Engineer: The target is an archaeal Lrp/AsnC family transcriptional regulator: MIEAFVLLTLEVDKVEKVLKEIKKKIPEVKEAKGVTGPYDAIVRIEAPDLKELTRRIVSDIYKIDGVIDTTTAIVIESADD

The starting design is a 94-residue minibinder: SNEIERGLREARDLFRELLAAVERRGDATERDRSFIRDGIEAAENALRNGEVLPAVDLNRTALDYLRAIYRGDPRVDALIDELYRVVARLKAAQ

Co-folded model of the target and the binder:
């Protein structure tokens, strides 16, 4: 099991639409939030392995209208453990 | 296309070298090996199906993980550095 954050670059005014679509289409998404800073949204995902995370989950996010780019960060350390 | 195909073959081959380098350490976990094998397979799949951007994202993600684990190993670092350059070229070609 892998925990990851997918950092999204989104088209202007598409944040709410994309977040709703992500939550609707991708059950592995646990949180999806619009943010300030260099990215427009952050999505927290729990996936069984890297293959499922990138080949299906991140690929499906890429296909959502309004998604310009994704950057995936794997959690390697957690204070919650 | 020829540049993309060459870059994918280069990434595949460098991930194979990375697997060998990590195995020589003797302390690789199955998770570490699995990430490297996934990097190999992603390049191979992109060579077959032409879907370069998912392979680039998978390869970069695996490299970020391996860098965090093996920071300071000169051979592993050198291979990861070269792989970052190849992956960046592949993304730029899109």

Where do they meet?

Analyst: Binder helices 2 and 3 lie against a target helix carrying Leu50, Lys51 and Thr54, and against strands carrying Ile2, Thr72 and Ile74. All structures and binding outcomes here are computed, not measured.

Engineer: The start is the current lead. What does changing its Arg60 to Pro do?

Analyst: Arg60, in helix 3, only grazes target Thr71 and Thr72. The mutant underperforms badly in silico, with no reliable placement on the target. Proline lacks a backbone amide hydrogen and probably disrupts the helix.

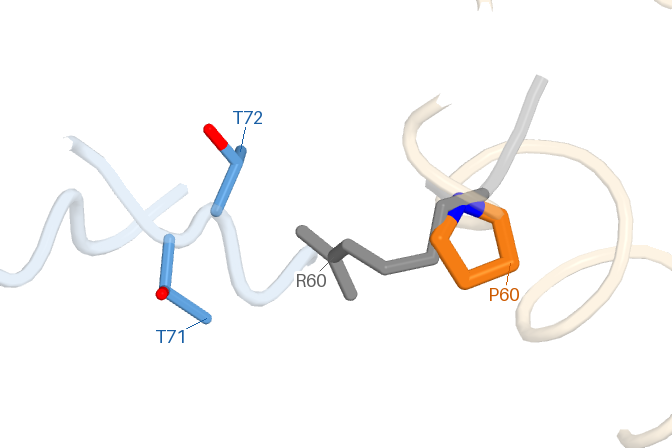
Binder Arg60 to Pro beside target Thr71 and Thr72, with the old side chain gray, the new one orange and target residues blue. The close-ups each come from a single predicted structure, whose polar contacts are dashed; a bond that most other predictions lack is treated as absent in the text.

Engineer: And binder Phe35 to His?

Analyst: Phe35, in helix 2, rests against target Ile2 and Leu50. Histidine underperforms in silico, and the predicted complex is uncertain. Its more polar ring likely suits those hydrocarbon side chains less well.

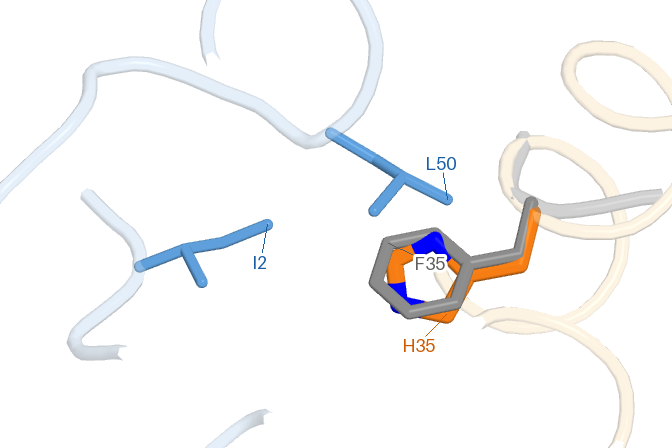
Binder Phe35 to His, with target Ile2 and Leu50.

Engineer: What about Glu41 to His in the same helix?

Analyst: Glu41 forms salt bridges with target Lys51 and Arg55. This mutant roughly ties the current lead in silico and is not kept. His41 has no stable partner, and packing shifts elsewhere, so those bridges seem dispensable or compensated for.

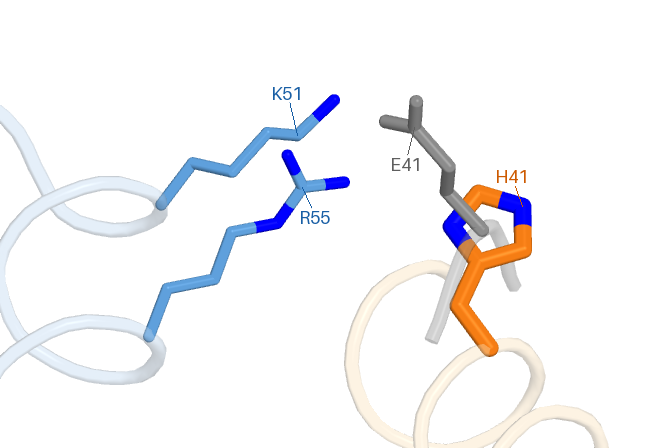
Binder Glu41 to His, with target Lys51 and Arg55.

Engineer: How does binder Leu58 to Phe fare?

Analyst: Leu58, in helix 3, nestles against target Leu50 and Thr54. The mutant underperforms in silico and has no dependable docked position. The rigid ring may be too bulky there.

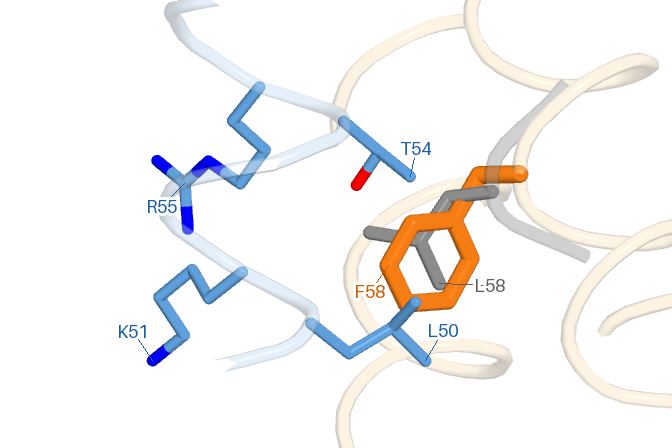
Binder Leu58 to Phe, with target Leu50, Lys51, Thr54 and Arg55.

Engineer: And binder Tyr65 to Asn?

Analyst: Tyr65, further along helix 3, leans on Ile76 in a target loop. In silico, asparagine underperforms, leaving the binder's placement in doubt. A short polar side chain probably cannot cover that isoleucine.

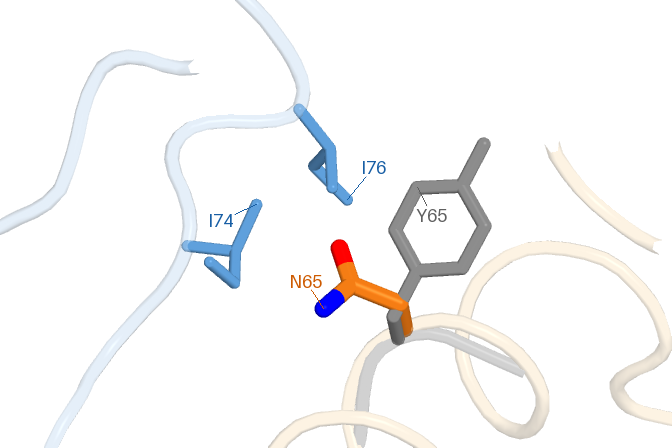
Binder Tyr65 to Asn, laid onto the earlier design's pose, with target Ile74 and Ile76.

Engineer: What about binder Arg60 to Glu?

Analyst: The arginine just brushes target Thr71 and Thr72. This mutant outperforms the start in silico and becomes the current lead. Glu60 makes no lasting target contact, while binder Asp57 gains packing against target Thr54 and binder Lys91 loses its salt bridge to target Asp69. The helix may seat differently, but the contacts do not clearly explain the gain.

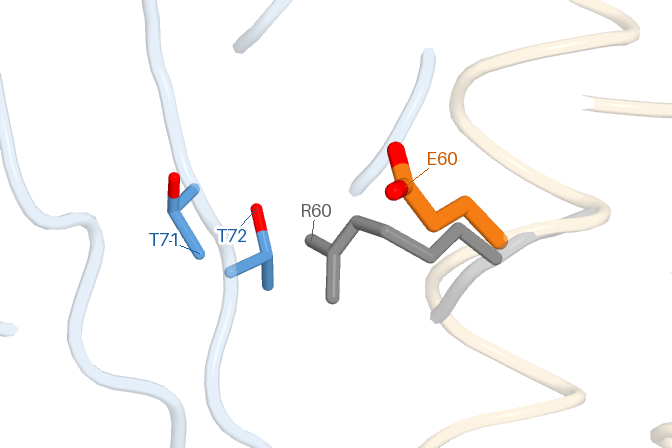
Binder Arg60 to Glu, with target Thr71 and Thr72.

Engineer: With Glu60 carried forward, what does binder Phe35 to Val do?

Analyst: It replaces the ring lying on target Ile2 and Leu50, and it underperforms by a wide margin in silico. No trustworthy complex emerges. Valine is hydrophobic, but probably too short, and its branching is unfavorable in helices.

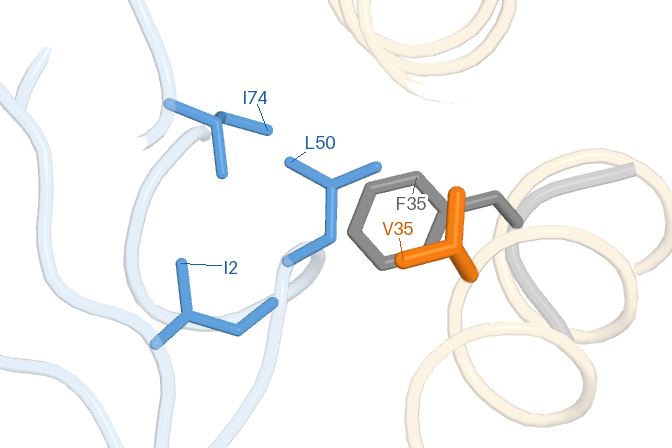
Binder Phe35 to Val, with target Ile2, Leu50 and Ile74.

Engineer: And Phe35 to Trp?

Analyst: The same contacts with target Ile2 and Leu50 are involved. Tryptophan also underperforms heavily in silico, with no settled placement. Its double ring may overfill the space, suggesting that shape matters alongside hydrophobicity.

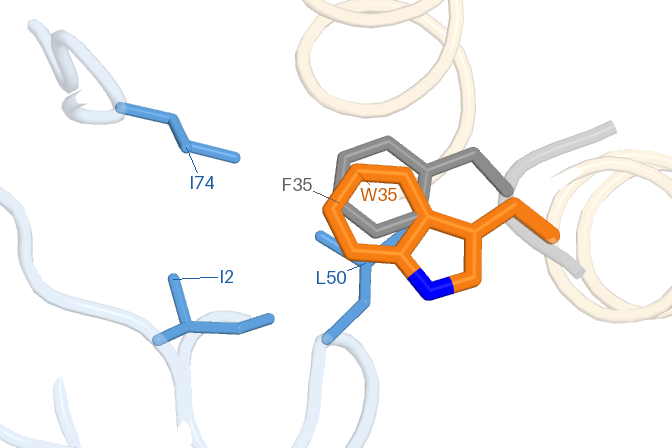
Binder Phe35 to Trp, with target Ile2, Leu50 and Ile74.

Engineer: How about binder Tyr65 to Met?

Analyst: The tyrosine covers target Ile76. In silico the mutant greatly underperforms the current lead, and its docking is uncertain. Since neither asparagine nor flexible, nonpolar methionine substitutes, the broad ring is probably what counts.

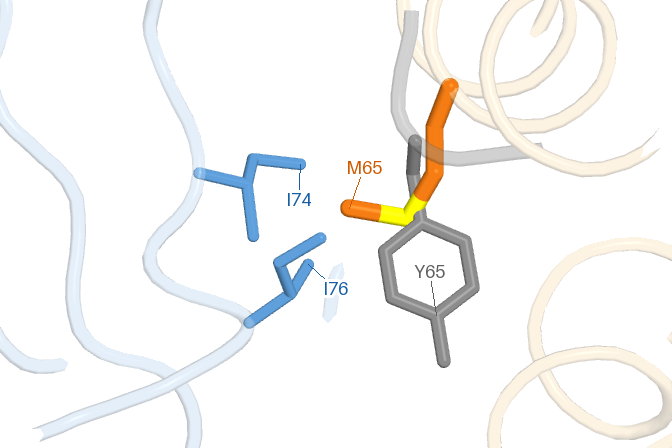
Binder Tyr65 to Met, with target Ile74 and Ile76.

Engineer: What happens with binder Ala62 to Ile?

Analyst: Ala62, in helix 3, scarcely reaches target Leu50. The change underperforms in silico. Ile62 does meet Leu50, and binder Ile69 reaches target Ile76, but binder Leu53, Asp57 and Leu58 lose contact with target Tyr62, Thr54 and Lys51, respectively. The added bulk may lever the start of helix 3 away.

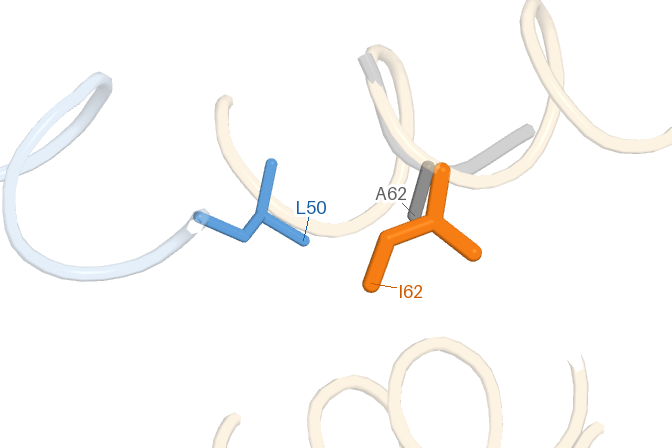
Binder Ala62 to Ile, with target Leu50.

Engineer: And binder Asp38 to Glu?

Analyst: Asp38, in helix 2, sits against target Lys51. Glutamate underperforms in silico. It touches target Leu50 and hydrogen-bonds to the backbone of Leu50 and Lys51, but also approaches the target's negative Asp49. Charge repulsion and lost contacts, including binder Glu41's bridge to Lys51, plausibly outweigh the new bonds.

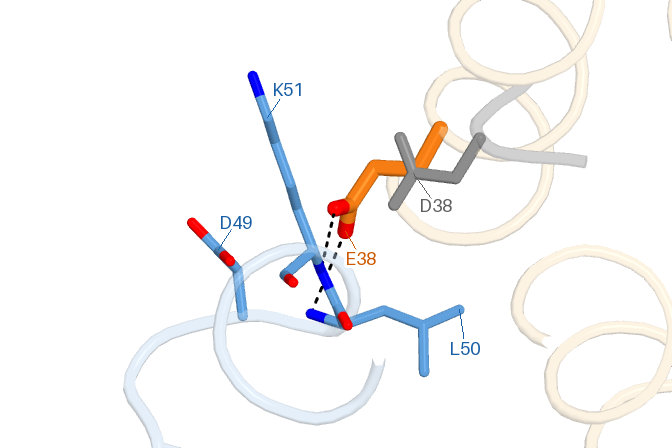
Binder Asp38 to Glu, with target Asp49, Leu50 and Lys51.

Engineer: What about binder Asp64 to Asn?

Analyst: Asp64, in helix 3, makes glancing contact with target Thr72. The mutant outperforms in silico and takes over as the current lead. Asn64 touches Thr72 just as lightly, so the contacts leave the gain unexplained. A neutral amide may be easier to accommodate beside the target strand than a charge.

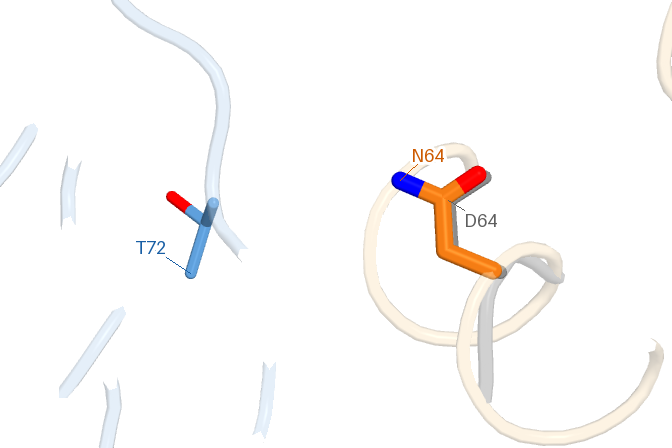
Binder Asp64 to Asn, with target Thr72.

Engineer: Keeping Glu60 and Asn64, how does binder Arg67 to Gln fare?

Analyst: Arg67, also in helix 3, has no consistent target partner. In silico, glutamine outperforms, making this mutant the current lead. Gln67 has no partner either, so any effect is presumably indirect.

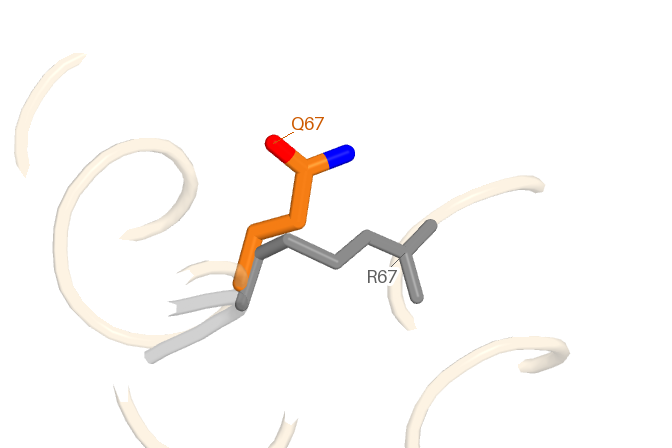
Binder Arg67 to Gln, with no target residue near enough to draw.

Engineer: With Gln67 kept too, what about binder Asn59 to His?

Analyst: Asn59, in helix 3, holds no regular contact with the target. The mutant underperforms in silico. His59 holds none either, but a hydrogen bond seen in the current lead, from binder Asn64 to the backbone of target Thr72, disappears. The larger residue may nudge the helix.

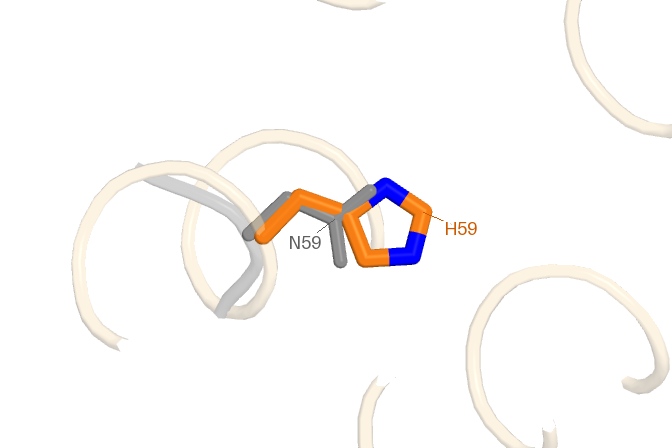
Binder Asn59 to His, with no target residue near enough to draw.

Engineer: And binder Leu53 to Arg?

Analyst: Leu53, early in helix 3, lies against target Val58 and Tyr62. Arginine underperforms sharply in silico. It keeps only Tyr62, and binder Pro54 and Asp57 also let go of Val58, despite some new packing elsewhere. A charged side chain probably suits this hydrophobic patch poorly.

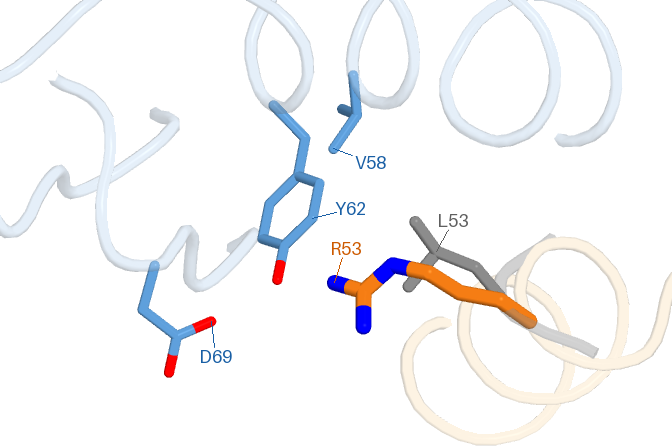
Binder Leu53 to Arg, with target Val58, Tyr62 and Asp69.

Engineer: What does binder Leu58 to Asp do?

Analyst: In the current lead, Leu58 touches target Leu50, Lys51 and Thr54. The mutant underperforms severely in silico. Asp58 retains only Thr54, adding a hydrogen bond to it. That likely cannot repay the cost of burying a charge and losing hydrophobic packing.

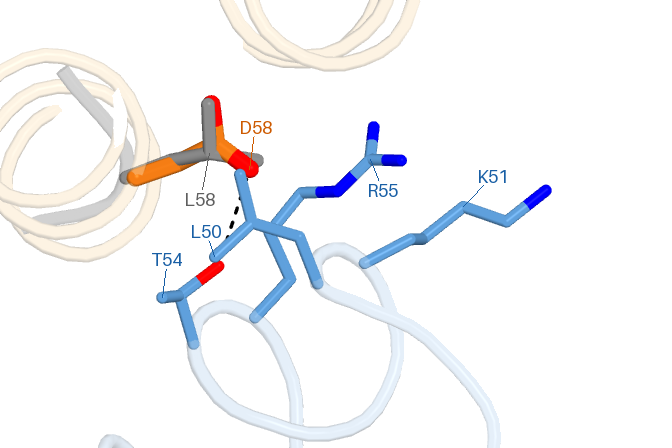
Binder Leu58 to Asp, with target Leu50, Lys51, Thr54 and Arg55.

Engineer: How about binder Phe35 to Ile?

Analyst: Phe35 still spans target Ile2 and Leu50. In silico, isoleucine underperforms. It reaches only Leu50, and binder Arg31 loses its hydrogen bond to the backbone of target Met1. Isoleucine seems to fill just part of the ring's space.

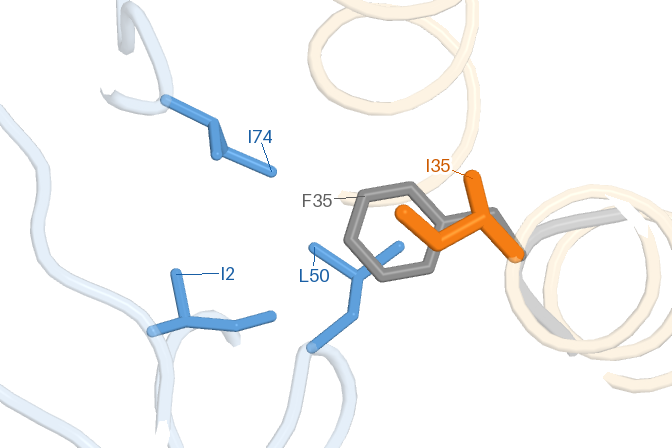
Binder Phe35 to Ile, with target Ile2, Leu50 and Ile74.

Engineer: And binder Asp38 to Thr?

Analyst: The aspartate rests on target Lys51. This mutant underperforms the current lead by a large margin in silico. Thr38 meets target Leu50 instead, binder Glu41 loses its bridge to Lys51, and the contacts of helix 3 rearrange. Given the glutamate result, both length and charge probably matter here.

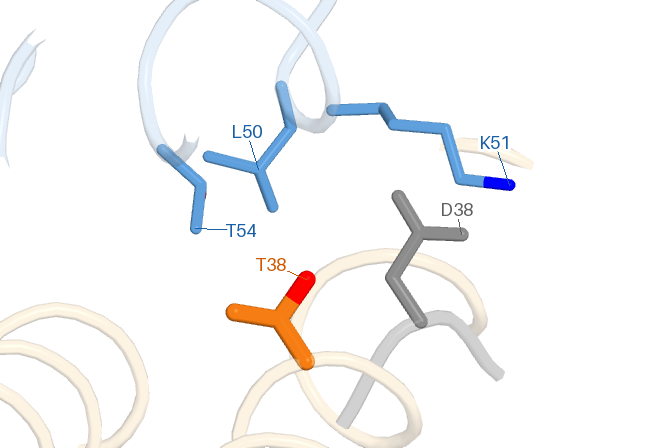
Binder Asp38 to Thr, with target Leu50, Lys51 and Thr54.

Engineer: Which design is best overall?

Analyst: The one combining Arg60 to Glu, Asp64 to Asn and Arg67 to Gln, which far outperforms the start in silico and has a confidently predicted interface: SNEIERGLREARDLFRELLAAVERRGDATERDRSFIRDGIEAAENALRNGEVLPAVDLNETALNYLQAIYRGDPRVDALIDELYRVVARLKAAQ

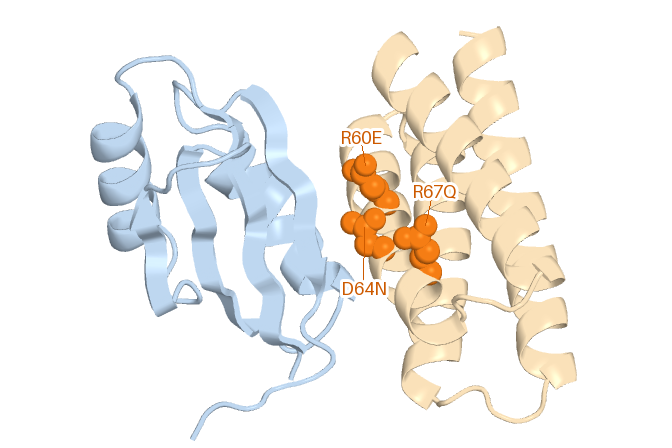
The whole final complex, with the target pale blue, the binder pale orange and side chains that differ from the start as orange spheres.

Engineer: So what does this target want from a binder?

Analyst: The predictions favor closely fitted hydrophobic side chains. Binder Phe35 covers target Ile2 and Leu50, and binder Leu58 sits on target Leu50, Lys51 and Thr54. On either side, binder Leu53 meets target Val58 and Tyr62, while binder Tyr65 meets target Ile74 and Ile76. Binder Thr61 is also central, though no mutant tests it.

Among the binder's polar positions, they favor a short acid at 38 beside target Lys51, a neutral amide at 64 by the backbone of target Thr72, and Glu60 and Gln67 over arginines, for reasons the contacts leave open. The salt bridges from binder Glu41 and Lys91 appear less important.

They disfavor proline within binder helix 3, charge at 53 or 58, replacing the rings at 35 and 65, extra bulk at 58, 59 or 62, and an acid long enough to approach target Asp49.